# Fitting a nanobody to a SnoaL-like domain

The surface this nanobody covers is formed by a helix and nearby loops, where hydrophobic side chains lie between acidic ones. It belongs to a SnoaL-like domain-containing protein from Sphingomonadaceae. Every structure and binding outcome here is a computational prediction, with no experiment behind it.

Target sequence: MTNPAARRAHLRTLFSTLIEAYGNKDFDTFARYVHAEAEFDWPYLPIPDFPDRMVGRDAFIATSRAGMEDCDGYHHTVDRFYDMADPDTMLVEYHSGTVLRSSGKRYANKYLGILRFEGDLVVYWREYVNPLPIIEAFGLGFQNEALAEQRT

Starting nanobody: QVQLVESGGGLVQAGGSLRLSCTASGRTESILGMAWFRQAPGKERDRVSAIMLYVDNTWYHDSVKGRFTISRDNAKNTVYLQMNSLKPEDTAVYYCAAAKNFFLSLESSYAYWGQGTQVTVSS

Backbone model:
Amino acid sequence: MTNPAARRAHLRTLFSTLIEAYGNKDFDTFARYVHAEAEFDWPYLPIPDFPDRMVGRDAFIATSRAGMEDCDGYHHTVDRFYDMADPDTMLVEYHSGTVLRSSGKRYANKYLGILRFEGDLVVYWREYVNPLPIIEAFGLGFQNEALAEQRT
Amino acid sequence: QVQLVESGGGLVQAGGSLRLSCTASGRTESILGMAWFRQAPGKERDRVSAIMLYVDNTWYHDSVKGRFTISRDNAKNTVYLQMNSLKPEDTAVYYCAAAKNFFLSLESSYAYWGQGTQVTVSS
């Protein structure tokens, strides 16, 4: 019988390993800790054509590999874990930082993750992103519309 | 880096069908989505349909929903536009475009463009 504190400590070590691997484009290590049918979502991702929800580890990795082509990785670092009543549910803060090759622009973000594990595998991962760094890094027009309205 | 080649345009009678193809070559691993745009004389260029290459997501302009179908063959780096029940209003130069980011609704996201293929629908 595993006590909740030991379970949380185990999963925190596991998450720290997988998120560091992911952020450095080590998708082989990342994949070892993710269920093949894992569910992902991003409630505030500022990408209208991107699906609200993605199912499947391999689809997620393929998308991530393509999305990271313009950098050597996002370089994720864990900031803080919070104790949840269910030790298989994780609430974690983490951040990233990189330089985009094509533009030379810096991209950094901070995240709040809600994850659920079954055994040693992620089966669910909701990632709250800050949409503004994404909008700025990719030259989206949201900022220009807000400024134009303020002029009137 | 990425070259896009369209084919399949031509002249067709109203009610007919055409299938456009767009094949990407070069550094295609960085492309996240592809789209078809069209431009008729004297009009602005409009997005007709778009598809994400690594997730199951497609988009259609309201004027073509139910008549046009976008699809992909990732092994061939090719995107297709099946155009059925064609109308004279569909007459335009059709362009294939490829995006390096996920913002497929923004024309500025499309870094690579084909030279276009003419579609003419006679009444």
């Amino acid at each position: 019988m595993t006590n909740p504190a030991a379970r949380r400590a185990h999963l925190r070590t596991l998450f720290s390993t997988l998120i560091e691997a992911y952020g450095n484009k080590d998708f082989d290590t990342f994949a070892r800790y993710v269920h093949a049918e894992a569910e992902f979502d991003w409630p505030y991702l500022p990408i209208p054509d991107f699906p609200d929800r993605m199912v499947g580890r391999d689809a997620f990795i393929a998308t991530s590999r393509a999305g990271m082509e313009d950098c050597d990785g996002y370089h994720h670092t864990v900031d803080r874990f919070y104790d949840m009543a269910d030790p298989d549910t994780m609430l974690v803060e983490y951040h990233s930082g990189t330089v985009l090759r094509s533009s030379g622009k810096r991209y950094a973000n901070k995240y709040l993750g809600i994850l659920r594990f079954e055994g040693d595998l992620v089966v669910y991962w909701r990632e709250y992103v800050n949409p503004l760094p994404i909008i700025e890094a990719f030259g989206l027009g949201f900022q220009n519309e807000a400024l134009a309205e303020q002029r009137t | 880096q990425v070259q896009l080649v369209e084919s399949g345009g031509g002249l067709v009678q109203a009610g007919g069908s055409l299938r456009l193809s767009c094949t990407a070559s070069g550094r295609t691993e960085s492309i996240l989505g592809m789209a078809w745009f069209r431009q008729a004389p004297g009009k602005e260029r409009d997005r007709v349909s778009a598809i994400m290459l690594y997730v199951d997501n497609t988009w259609y302009h309201d004027s073509v929903k139910g008549r046009f179908t976008i699809s992909r063959d990732n092994a061939k780096n090719t995107v297709y536009l099946q155009m059925n029940s064609l109308k004279p209003e569909d007459t335009a130069v059709y362009y294939c475009a490829a995006a390096k980011n996920f913002f497929l609704s923004l024309e500025s996201s499309y870094a690579y463009w084909g030279q276009g293929t003419q579609v003419t629908v006679s009444s």

Residues are numbered sequentially along each chain, not by an antibody scheme. Each trial makes a substitution in the working design, the best nanobody so far, and is compared with it.

## 1. L104T

Leu104, in the binder's CDR3, rests against the target's Asp49 and hydrogen-bonds to it through the backbone. Can a smaller, polar threonine do the job?

Predicted affinity is lower, so leucine stays. The model cannot place this variant reliably, but threonine's branching near the backbone may disturb the hydrogen bond.

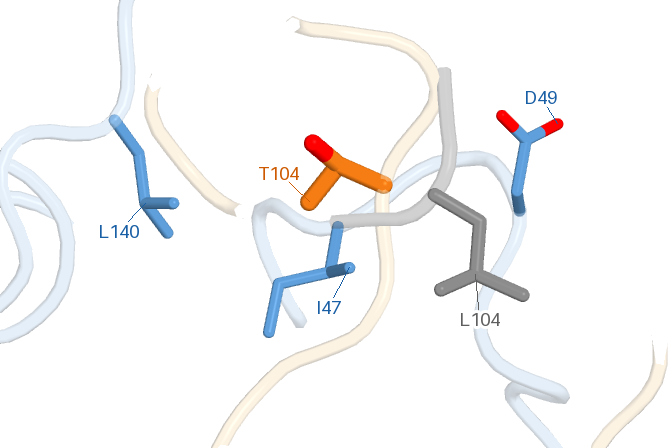
L104T near target Ile47, Asp49 and Leu140, with the old side chain gray, the new one orange and target residues blue. Dashes in these pictures mark polar contacts in a single prediction; only those that persist from model to model count as bonds in the text.

## 2. N101D

Asn101 of CDR3 lies against the target's Phe138. What happens when its amide becomes a carboxylate?

The substitution is predicted to destabilize the complex and is dropped. The pose is uncertain, though a negative charge would plausibly be costly to bury beside a phenyl ring.

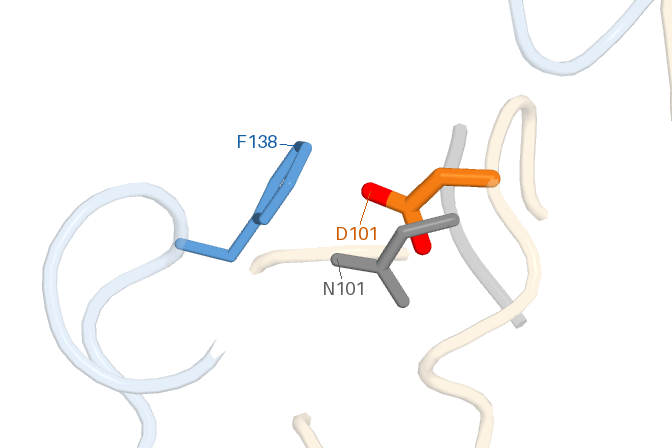
N101D beside target Phe138.

## 3. F103W

CDR3's Phe103 touches a hydrophobic patch of target Ile47, Phe138 and Leu140. How does a larger ring fare there?

Predicted affinity is about the same, and phenylalanine remains. Tryptophan keeps Ile47 and Phe138 but loses Leu140, while binder Leu106 picks up target Gly141. The extra bulk seems merely to trade contacts.

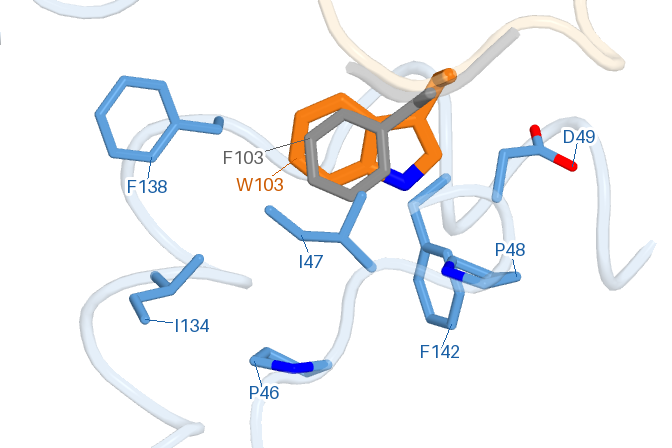
F103W with target residues including Ile47 and Phe138.

## 4. Y54S

Tyr54 in CDR2 covers Ala62, Thr63 and Ala66 on the target's helix. Does shrinking it to serine matter?

The predicted stability of the complex hardly moves, so tyrosine is retained. The ring may be dispensable, but an unreliable pose makes that reading tentative.

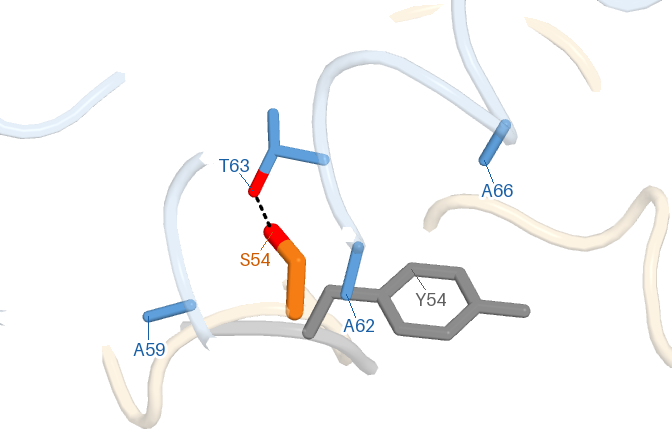
Y54S facing target Ala59, Ala62, Thr63 and Ala66.

## 5. Y54K

Would a long, positively charged lysine in place of binder Tyr54 suit those same helix residues?

Lysine lowers predicted affinity and is not kept. No dependable pose emerges. Since serine was tolerated, the likelier problem is a charge that alanines and threonine cannot balance.

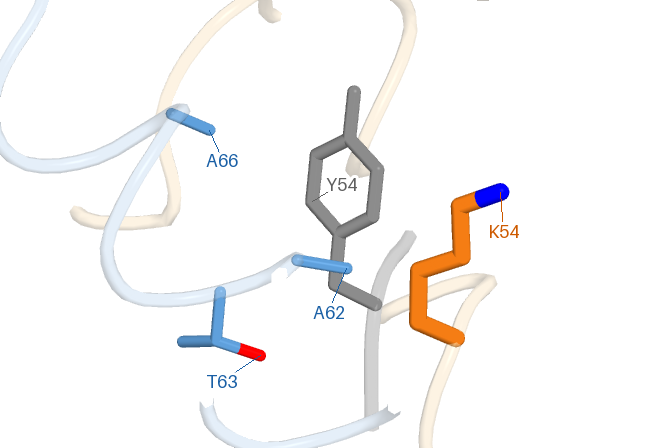
Y54K facing target Ala62, Thr63 and Ala66.

## 6. E29R

Glu29 of CDR1 sits close to another negative charge, the target's Glu69. What does reversing the binder's charge do?

It leaves predicted affinity essentially unchanged, and glutamate stays. The arginine ends up near target Arg65, apparently exchanging one repulsion for another.

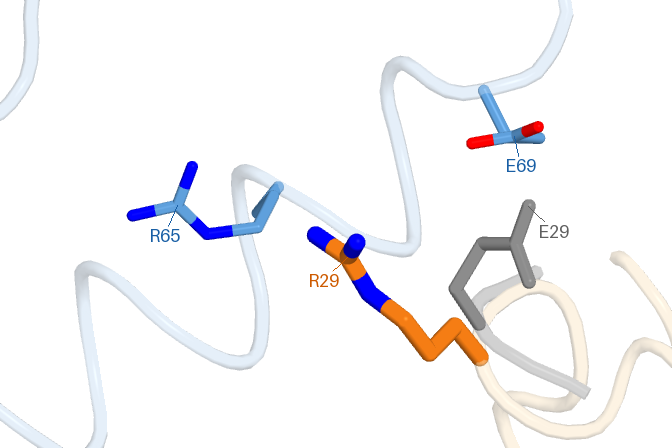
E29R with target Arg65 and Glu69.

## 7. L106E

Leu106 in CDR3 only grazes the target's Leu140. Is there room for a glutamate?

The swap is predicted to destabilize the complex, so it is set aside. With the placement in doubt, one can only suggest that a charge fits poorly at this hydrophobic edge.

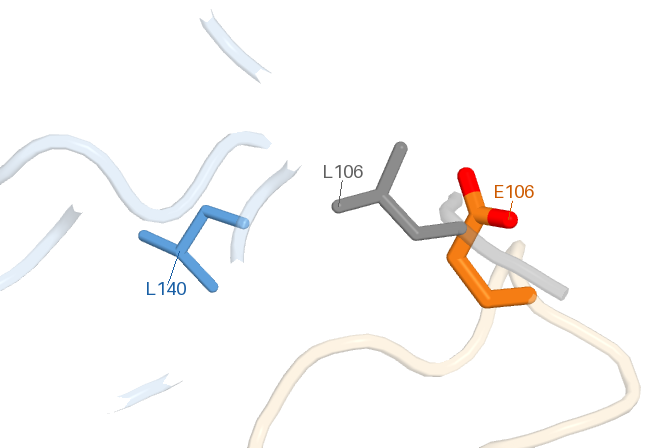
L106E near target Leu140.

## 8. Y54D

Back at binder Tyr54, over target Ala62, Thr63 and Ala66, how does a short, negative aspartate compare?

Predicted affinity falls, and tyrosine holds its place. Again the pose is unresolved, but the pattern suggests that this helix face accepts neutral side chains more readily than either charge.

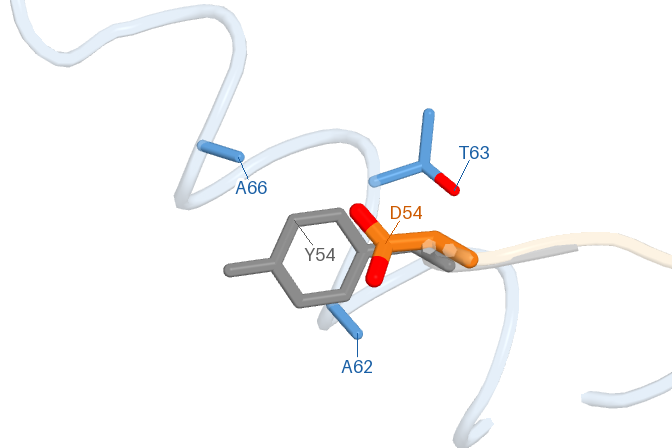
Y54D facing target Ala62, Thr63 and Ala66.

## 9. S105P

Ser105 of CDR3 makes a backbone hydrogen bond to the target's Asp49. What follows from a loop-stiffening proline here?

Proline is predicted to destabilize the complex and is discarded. The structure is too uncertain to show why, but proline lacks the backbone NH that probably supplies this bond.

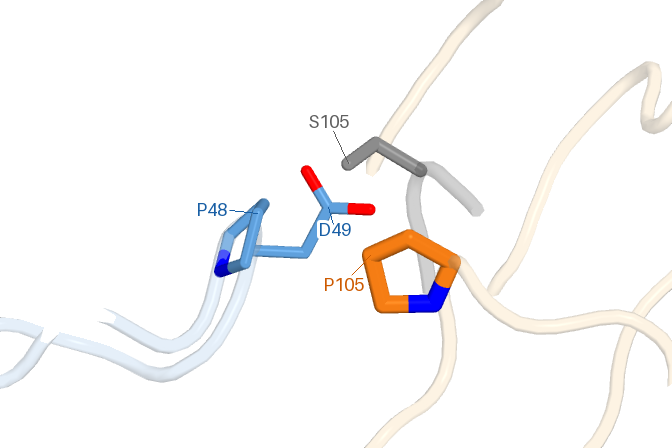
S105P beside target Pro48 and Asp49.

## 10. N57L

CDR2's Asn57 hydrogen-bonds to the backbone of target Asp49 and leans on target Pro51. Could leucine, similar in size but nonpolar, stand in?

Predicted affinity drops, so asparagine remains. Although the model settles on no clear pose, losing the amide's hydrogen bond is a reasonable explanation.

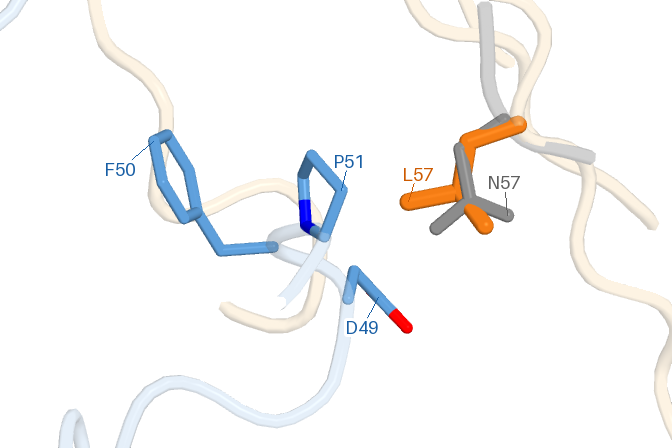
N57L with target Asp49, Phe50 and Pro51.

## 11. N101G

Binder Asn101 contacts the target's Phe138. What if glycine removes the side chain altogether?

This is predicted to stabilize the complex, and N101G enters the working design. Gly101 has no persistent target contact, so contacts do not explain the gain. Glycine may free the loop to settle while avoiding the polar burial that aspartate would worsen.

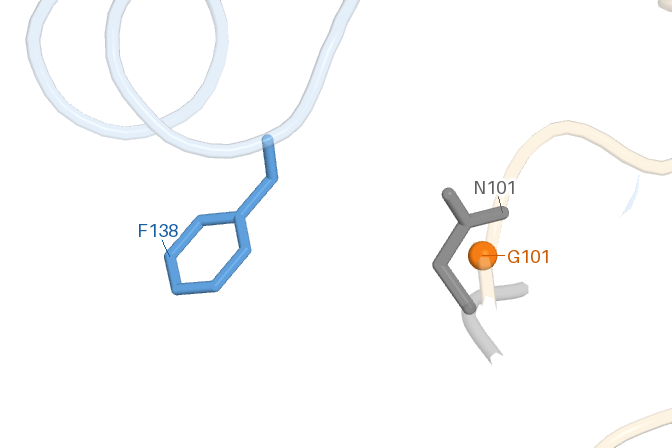
N101G beside target Phe138.

## 12. N57P

In the new working design, binder Asn57 still bonds to the backbone of target Asp49. How does proline behave in its place?

Predicted affinity is much lower, and the substitution is rejected. No trustworthy pose is available. Like leucine, proline cannot donate the hydrogen bond, and it may also distort CDR2.

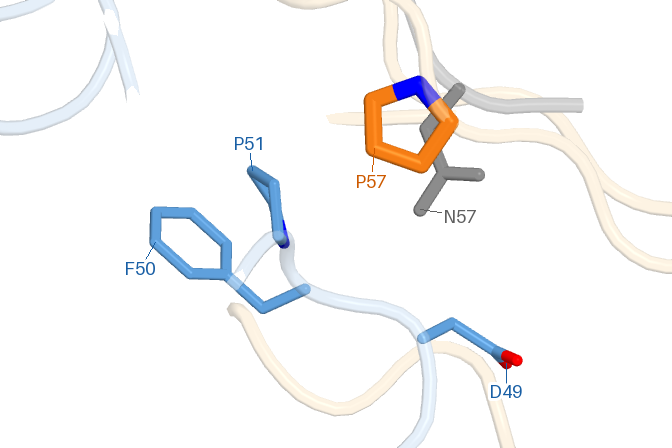
N57P with target Asp49, Phe50 and Pro51.

## 13. L106K

Binder Leu106 now nestles against target Phe142 and Glu145. With that acid nearby, what does lysine do?

It is predicted to destabilize the complex greatly, so leucine stays. The geometry is uncertain, but losses with both charges suggest that nonpolar packing counts for more here than a possible salt bridge.

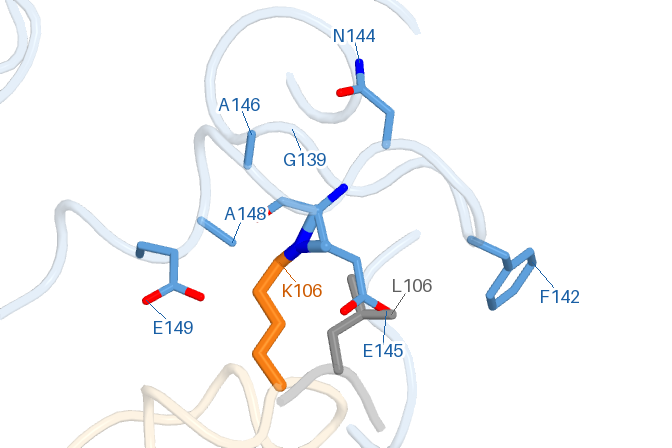
L106K with target residues including Phe142 and Glu145.

## 14. F103V

Binder Phe103 now spans target Ile47, Pro48, Phe138, Gly139 and Leu140. What comes of trimming it to valine?

Predicted affinity is far higher, and F103V is carried forward. Valine touches only Phe138 and Leu140, and the rest of the interface shifts. Binder Leu32, Met52 and Trp59 gain target Phe50, Pro51 and Asp49, respectively, while binder Tyr54, Val55 and Phe102 lose target Thr63, Pro51 and Ile47. A compact hydrophobic residue may let the nanobody seat itself better than either aromatic does.

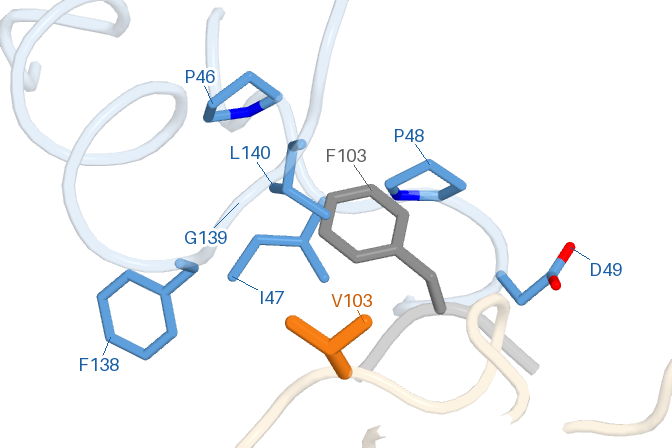
F103V with target residues including Ile47, Phe138 and Leu140.

## 15. L32F

Leu32 in CDR1 sits against target Phe50 and Thr63. How does an aromatic ring fit that space?

A large destabilization of the complex is predicted, and leucine is kept. Phenylalanine retains both contacts and adds target Ala66, while binder Phe102 gains target Ile47 and Phe138. The added contacts do not account for the loss; crowding is one possibility.

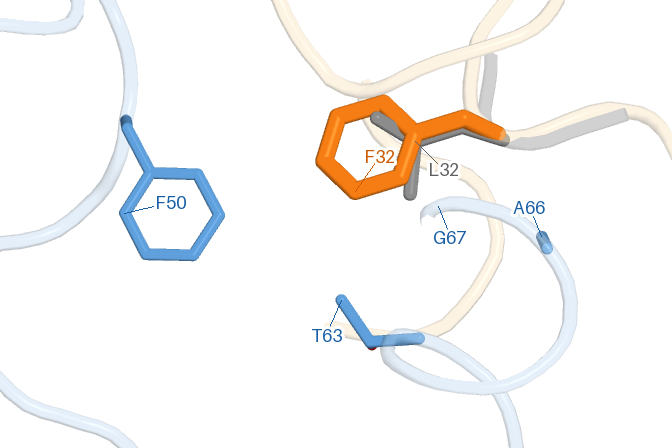
L32F with target Phe50, Thr63, Ala66 and Gly67.

## 16. F102W

CDR3's Phe102 touches target Phe50, Ser64 and Gly67. What would tryptophan make of this site?

It is predicted to stabilize the complex and joins the working design. Trp102 keeps those contacts, reaches target Thr63, Met68, Tyr74 and Phe138, and hydrogen-bonds to Tyr74 and the Gly67 backbone. Binder Leu32 lets go of Thr63. The indole probably fills the pocket more fully while offering a polar NH that phenylalanine lacks.

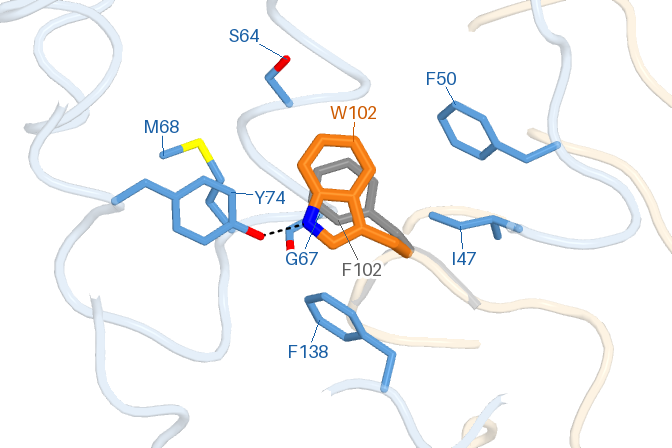
F102W among target residues including Phe50, Gly67, Met68 and Tyr74.

## The resulting design

The best design combines N101G, F102W and F103V. Its predicted affinity is far higher than the starting nanobody's, and its interface is modelled with confidence.

Final nanobody: QVQLVESGGGLVQAGGSLRLSCTASGRTESILGMAWFRQAPGKERDRVSAIMLYVDNTWYHDSVKGRFTISRDNAKNTVYLQMNSLKPEDTAVYYCAAAKGWVLSLESSYAYWGQGTQVTVSS

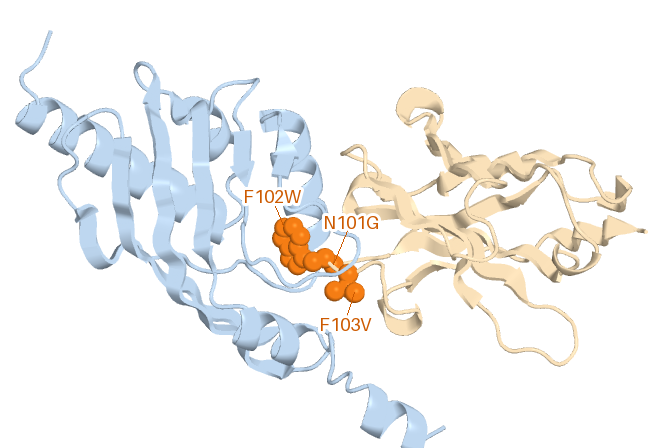
The final complex, with the target pale blue, the binder pale orange and side chains that differ from the start as orange spheres.

## What this target wants

The predictions favor a CDR3 with one large anchor between small neighbors: tryptophan at binder position 102, in the pocket lined by target Phe50, Met68 and Tyr74, with glycine at 101 and a compact valine at 103 against target Leu140.

They also favor polar partners for the target's acids. Binder Asn57 bonds to the Asp49 backbone, and both nonpolar replacements lower predicted affinity. Binder Arg47 and Arg27 form modelled salt bridges with target Asp49 and Glu69, respectively, though neither was varied.

On the binder, the predictions argue against charge at 54 and 106, aspartate at 101, threonine at 104, proline at 57 or 105, and phenylalanine at 32. Extra bulk appears useful only where the target has a pocket to receive it.